# Mutating a minibinder against a viral peptidase M15A domain protein

The target was a peptidase M15A C-terminal domain-containing protein from a prokaryotic double-stranded DNA virus. Its binding site combined a helix, nearby strands and loops into a hydrophobic patch bordered by charged residues.

Target sequence: MTVQYKHFLLSEFDSPDLPGSGAKYMNRDFLNMLDLAADICKLQFIIVEGYRTKKQNYRLSGASNNSHLVGRAVVLECKNANKRYKMIAALLESGFTRIGIGRDQKTIYCDNDNLKPDMIWLY

Starting 73-residue minibinder: DEFEREVAEILKEFRAAHAISQELLEAWKKSKSPKERERYERLLEEQERRKAQLVAQILEVLRRQEEEEEENQ

Backbone model:
Amino acid sequence: MTVQYKHFLLSEFDSPDLPGSGAKYMNRDFLNMLDLAADICKLQFIIVEGYRTKKQNYRLSGASNNSHLVGRAVVLECKNANKRYKMIAALLESGFTRIGIGRDQKTIYCDNDNLKPDMIWLY
Amino acid sequence: DEFEREVAEILKEFRAAHAISQELLEAWKKSKSPKERERYERLLEEQERRKAQLVAQILEVLRRQEEEEEENQ
């Protein structure tokens, strides 16, 4: 695959049990939106979780319909309050309407799953 | 519920503010005088401050929701 993104490598989105899965299964519209968000806020996004195989999702006790299974979701590391504001604003500006904020203040989740309602929540 | 409705309204306001920012940026690109550009830059700064305030409001709504959940424990 010769598709290039400015702010990340596709392997950063791999399910840990399936090398190459980020390049194969991550949704391209999602990746374009995330790349734009990183460009807007000028921050390096650290990918905690990207694509999940069904096996990996089961290990994590994930919902059977979660957006990681279709390559439309990511969990990003976010441990800094000032960066959190910038990351949220950039995600919204790039088009995300579904953003989760970790109660432990260490992560931010986003997805572009068109089958789910717009929302921002704590998890 | 009420918190979900509050967040949805703030998100709607954020999208509206961002649309204004995009229109102002296009106007800035087309402007032919330094005075016009300066005016658009000031209006853009105003929208950036509003968007930052709206993100802070979202986080405050979520904090209130968490606080209410703790009080009901």

Initially, the binder's first helix placed Val7 against target Ile120, and Leu11 and Phe14 against target Leu92. Its second helix laid Val55, Ile58, Leu59 and Leu62 across target Tyr85, Ile88, Ala89, Ile120 and Leu122. Binder Arg15, Lys51 and Glu69 formed salt bridges with target Asp118, Glu93 and Arg103, respectively.

Each round mutated the best design so far, called the parent sequence. All structures and outcomes here were computed, and none was tested experimentally.

## Round 1: L11H + K51R

For L11H + K51R, the predicted binding verdict was favorable. In the first helix, Leu11 had touched target Leu92, whereas His11 lay against target Thr97 and Ile120. In the second, Arg51 kept lysine's salt bridge to target Glu93 and added packing against it. Elsewhere, binder His18 gained a hydrogen bond to the Glu93 backbone, and binder Glu48 no longer sat near that residue's like charge. Neither mutation could be credited alone, and both were carried forward.

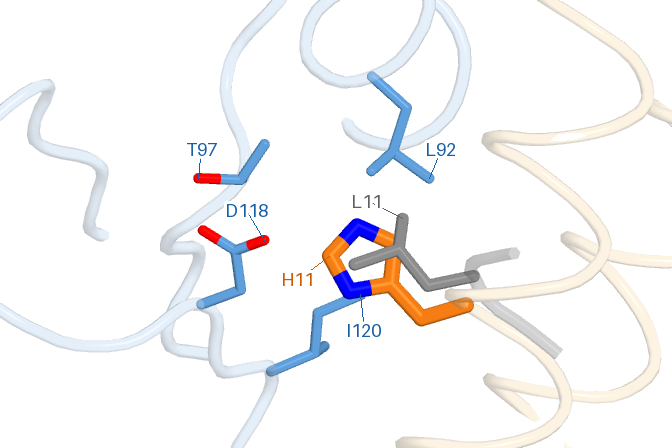
L11H near target Leu92, Thr97, Asp118 and Ile120, with the old side chain gray, the new one orange and target residues blue. Each close-up shows one of several predicted models, with close polar atoms joined by dashes; the discussion ignores those that don't recur across predictions.

## Round 2: R15Y

Predicted affinity with R15Y declined steeply from the parent sequence. Arg15, in the first helix, had formed a salt bridge with target Asp118, and the variant could not be placed reliably on the target. A neutral aromatic ring was probably a poor substitute beside that carboxylate, and Arg15 stayed.

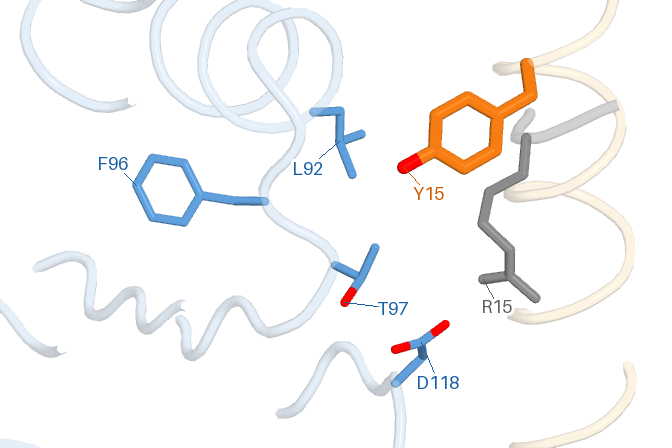
R15Y beside target Leu92, Phe96, Thr97 and Asp118.

## Round 3: H11M

H11M was a large regression in modelled binding. Methionine touched target Thr97 and Ile120 just as histidine had. Binder Val55 and Leu59 regained contact with target Ile88, but binder His18 lost its backbone hydrogen bond and binder Gln65 left target Leu122. These shifts did not clearly explain so large a drop, though histidine's compact polar ring may have suited the spot better than a flexible hydrophobic chain. His11 was retained.

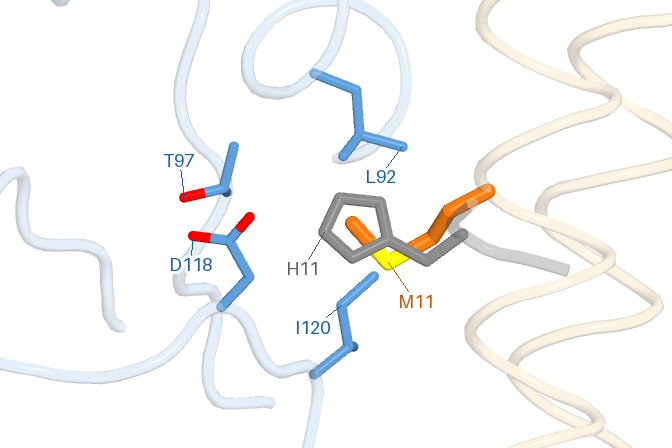
H11M among target Leu92, Thr97, Asp118 and Ile120.

## Round 4: L62Y

In the L62Y variant, the binder's predicted hold on the target was far weaker. Leu62, in the second helix, had rested against target Leu122, and with tyrosine no dependable binding arrangement emerged. The larger ring and its hydroxyl may have fitted this hydrophobic surface poorly. The mutation was dropped.

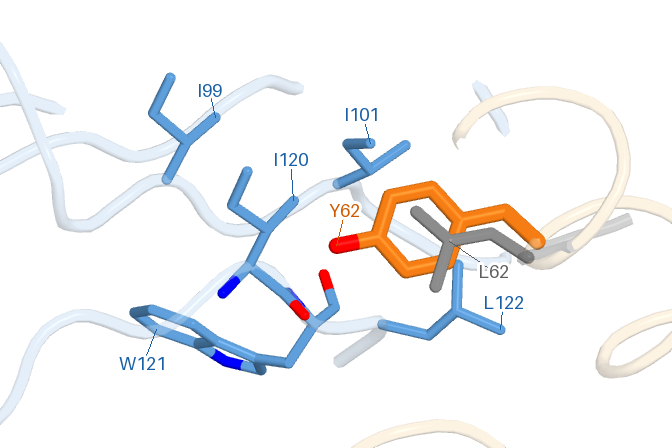
L62Y laid onto the earlier design's pose, near target Ile101, Ile120, Trp121 and Leu122.

## Round 5: F14I

In this binder, F14I sharply reduced predicted binding. Phe14 had reached from the first helix to target Leu92 and Glu93, while the variant's placement was uncertain. Shorter, branched isoleucine plausibly could not cover the same surface as the flat ring, and Phe14 remained.

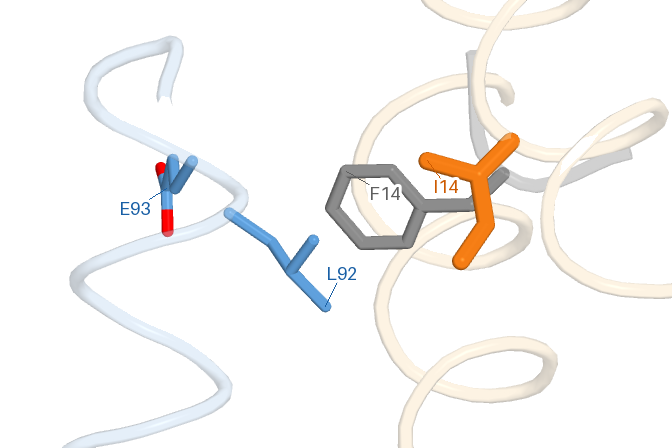
F14I next to target Leu92 and Glu93.

## Round 6: F14Y + R51F

The computed verdict on F14Y + R51F was strongly unfavorable. Phe14 had contacted target Leu92 and Glu93, and Arg51 had paired with Glu93, but the variant gave no trustworthy complex. A hydroxyl added near leucine, a positive charge removed beside glutamate, or both could have been responsible. Neither mutation was kept.

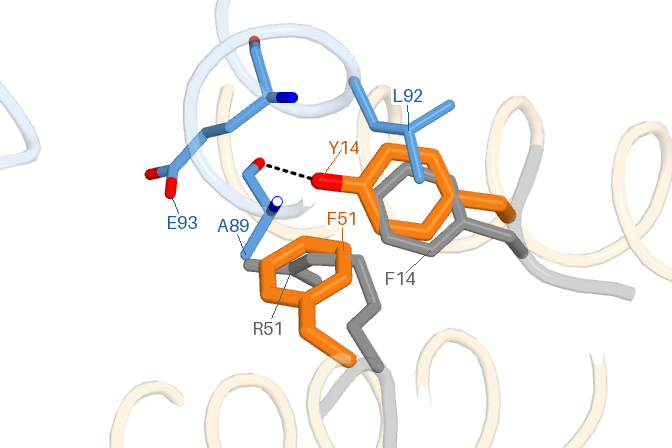
F14Y + R51F with target Ala89, Leu92 and Glu93.

## Round 7: R51Q

With R51Q, expected affinity declined from the parent sequence. Arginine's salt bridge and packing with target Glu93 disappeared, and glutamine found no lasting partner. Binder Phe14 also lost touch with Glu93. Glutamine is polar but neutral, which suggested that this position benefited from positive charge. Arg51 stayed.

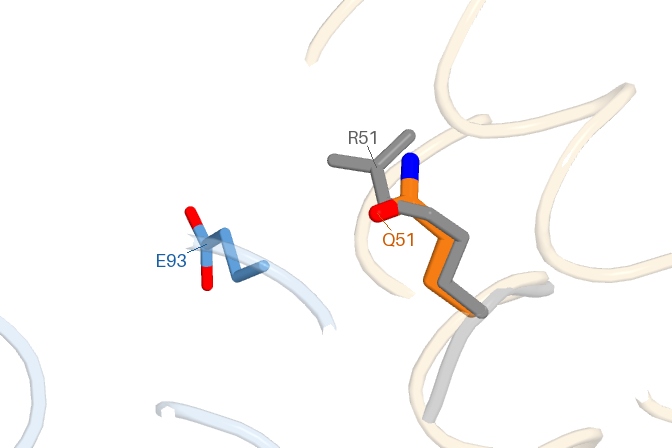
R51Q opposite target Glu93.

## Round 8: V55A

V55A marked a severe regression in predicted binding. Val55, in the second helix, had sat against Tyr85 and Ala89 on the target's helix, and the alanine variant could not be positioned with confidence. Trimming the side chain to a methyl group probably left hydrophobic space unfilled. Valine was retained.

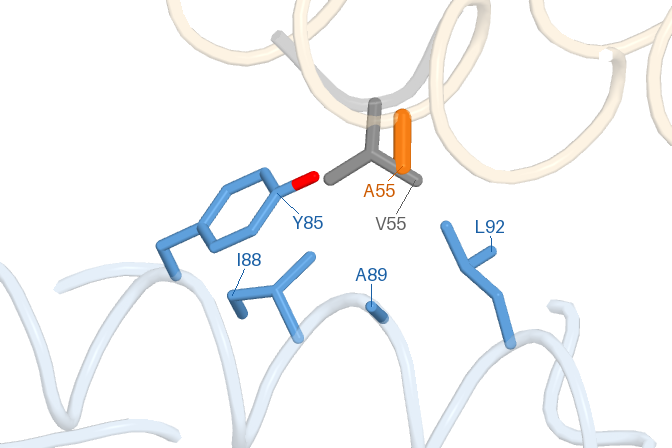
V55A facing target Tyr85, Ile88, Ala89 and Leu92.

## Round 9: L62Q

With L62Q, the binder's modelled grip was much weaker. Leucine's contact with target Leu122 gave way to an unreliable complex, and the mutation was discarded. Glutamine is close to leucine in size but polar, so this result and the tyrosine one together suggested a need for a moderately sized nonpolar side chain.

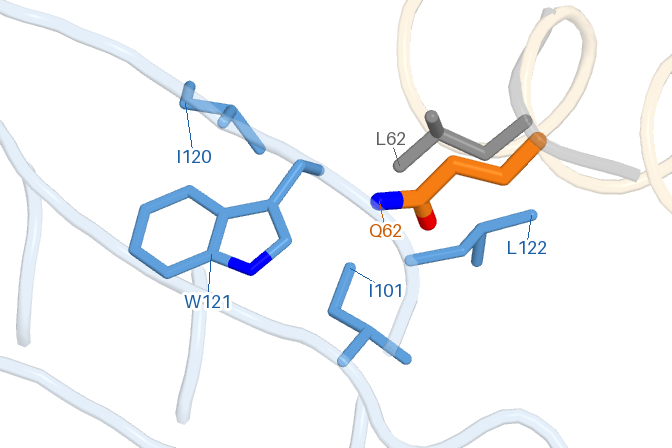
L62Q laid onto the earlier design's pose, near target Ile101, Ile120, Trp121 and Leu122.

## Round 10: V7A + Q65P

Together, V7A + Q65P greatly reduced computed binding. Val7 had touched target Ile120 and Gln65 target Leu122, but neither replacement held a steady contact. Binder Glu69 also lost its salt bridge to target Arg103, although binder Phe3 and Glu4 picked up target Leu122 and Trp121, respectively. Alanine's short reach or proline's tendency to disrupt a helix could each have contributed. Both were dropped.

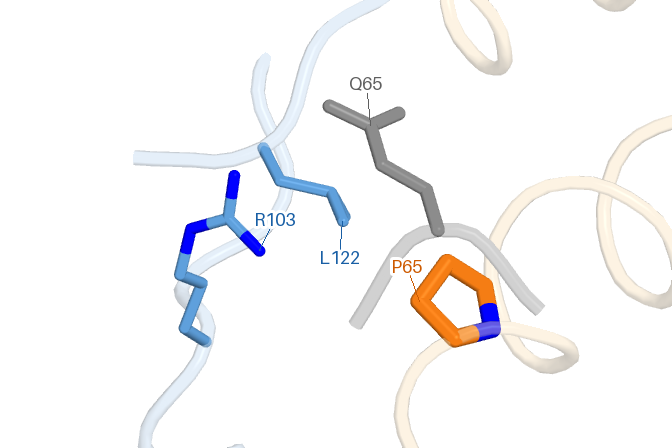
Q65P near target Arg103 and Leu122.

## Round 11: H18R

For H18R, the modelled binding verdict was favorable. His18, in the first helix, had touched target Glu93 and hydrogen-bonded to its backbone. Arg18 bonded to the backbones of target Glu93 and Ser94 and lay against Gly95, while binder His11 gained contact with target Asp118 and Met119. Arginine's length and hydrogen-bond donors probably suited the carbonyls exposed where the target's helix ended. H18R joined the parent sequence.

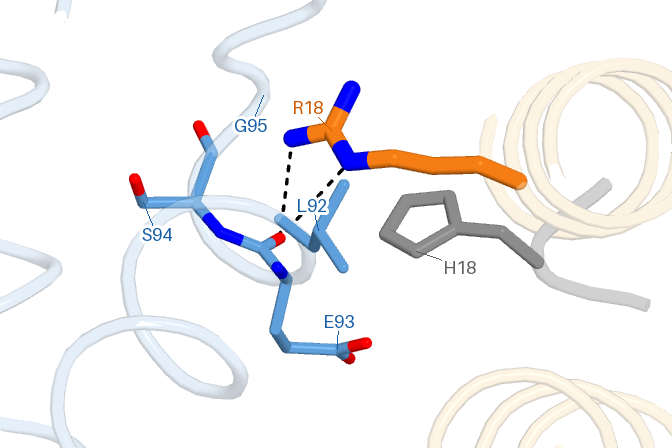
H18R alongside target Leu92, Glu93, Ser94 and Gly95.

## Round 12: E66L

Predicted affinity with E66L showed no real departure from the parent sequence. There, Glu66, late in the second helix, had hydrogen-bonded to target Tyr85 and touched both Tyr85 and Gln105. Leucine kept only the Gln105 contact, and binder Gln65 left target Leu122. The hydrogen bond apparently added little net benefit, perhaps because water competed for it. E66L was not adopted.

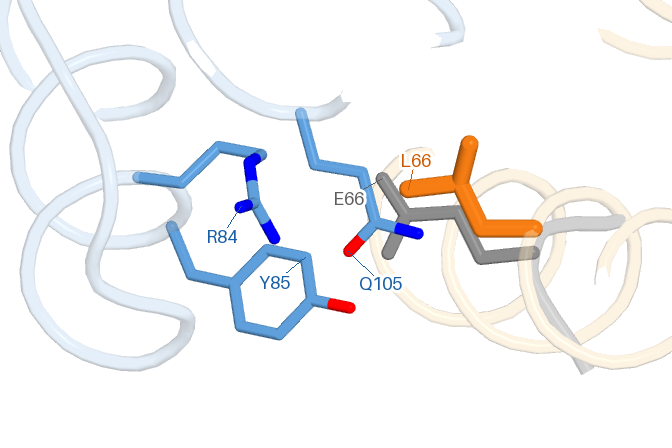
E66L near target Arg84, Tyr85 and Gln105.

## Round 13: R15K + K30A

R15K + K30A brought essentially no change in modelled binding. Like arginine, Lys15 touched target Thr97 and formed a salt bridge with Asp118, though its packing against Asp118 was lost. Binder position 30, also in the first helix, had no stable target contact before or after. Conserving the charge pair seemed a likely reason for the tolerance. The parent sequence stood.

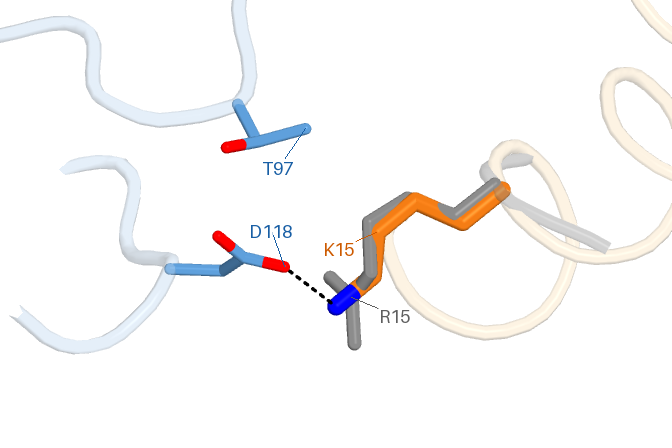
R15K beside target Thr97 and Asp118.

## Round 14: R63W + E69K

In the R63W + E69K variant, the binder's expected hold was weaker. In the second helix, Arg63 had leaned on target Tyr85, whereas Trp63 met target Gln105. Lys69 replaced the salt bridge to target Arg103 with a close pair of positive charges, although binder Glu66 now paired with Arg103. Repulsion was a plausible cause, but its effect could not be separated from tryptophan's. Neither mutation was kept.

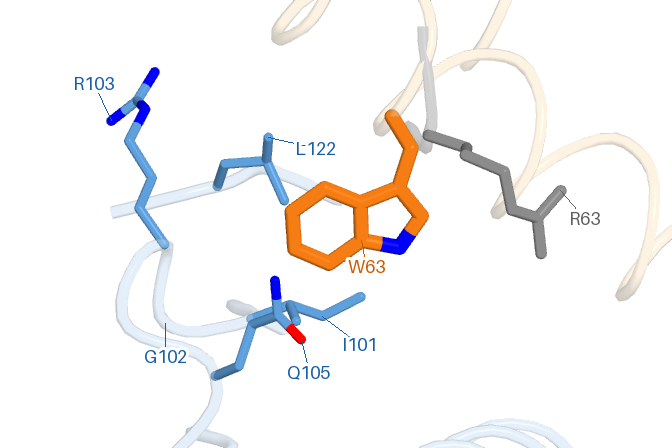
R63W, with the old binder laid onto the new pose, near target Ile101, Arg103, Gln105 and Leu122.

## Round 15: R15H

In this binder, R15H reduced predicted binding. Histidine still touched target Thr97 but lost the packing and salt bridge with Asp118. It is shorter than arginine and mostly uncharged at neutral pH. Alongside the tyrosine and lysine results, this pointed to a preference for a long, positive side chain, and Arg15 remained.

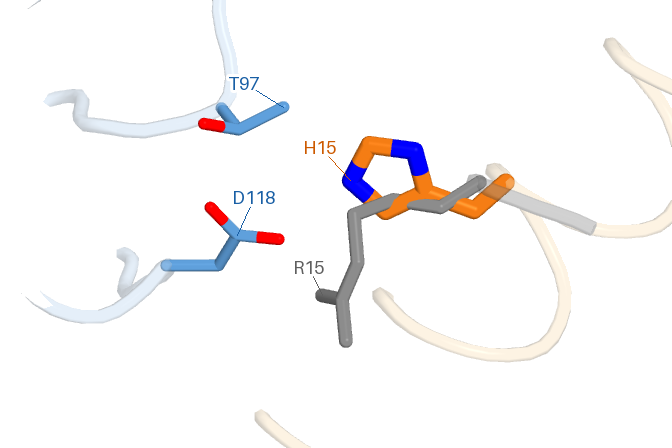
R15H beside target Thr97 and Asp118.

## Round 16: R63I + E66A

The computed binding verdict on R63I + E66A was neutral. Ile63 lost arginine's contact with target Tyr85. Ala66 gave up glutamate's contacts with target Tyr85 and Gln105, including the hydrogen bond, and only grazed Leu122. Both positions therefore appeared to contribute little, and the parent sequence was unchanged.

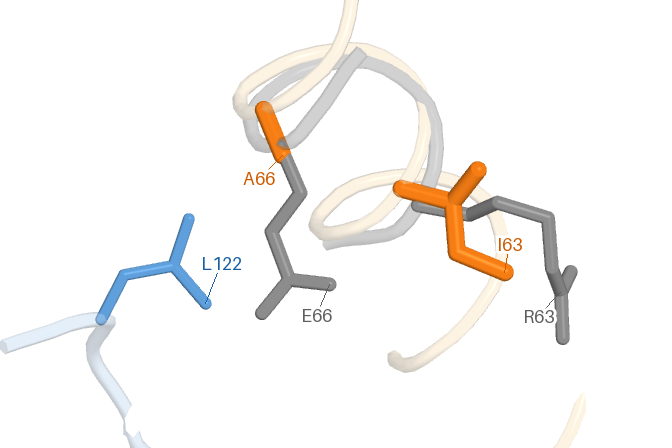
R63I + E66A, with the old binder laid onto the new pose, near target Leu122.

## The final design

The best design came from round 11 and carried L11H + H18R + K51R. Its predicted binding was far better than the starting design's, and its interface was modelled with confidence.

Final sequence: DEFEREVAEIHKEFRAARAISQELLEAWKKSKSPKERERYERLLEEQERRRAQLVAQILEVLRRQEEEEEENQ

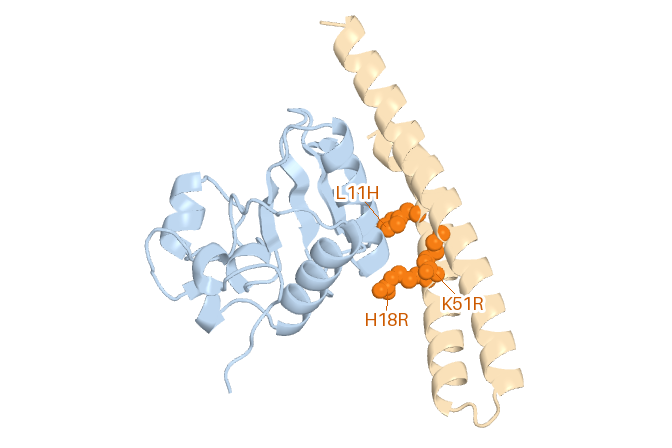
The whole final complex, with the target pale blue, the binder pale orange and the side chains changed by L11H + H18R + K51R as orange spheres.

## What this target wanted from a binder

The predictions favored a closely fitted hydrophobic center: binder Phe14 against target Leu92, Val55 against target Ala89, and Leu62 against target Tyr85 and Ile101 in the final model. Nearby, they preferred histidine to methionine at binder position 11, beside target Thr97 and Ile120.

Around that center, they favored long, positive binder side chains: arginine or lysine at 15 for target Asp118, arginine at 51 for target Glu93, and arginine at 18 for the target backbone at Glu93 and Ser94. Binder positions 30, 63 and 66 tolerated some substitutions without gain.

The predictions argued against shrinking binder Val55, replacing the Phe14 ring with a branched chain, putting polar or bulky groups at 62, or removing the charge at 15 or 51. Less certainly, because the evidence came from paired mutations, they also favored keeping binder Val7, avoiding proline in the second helix, and leaving an acidic residue at binder position 69 opposite target Arg103.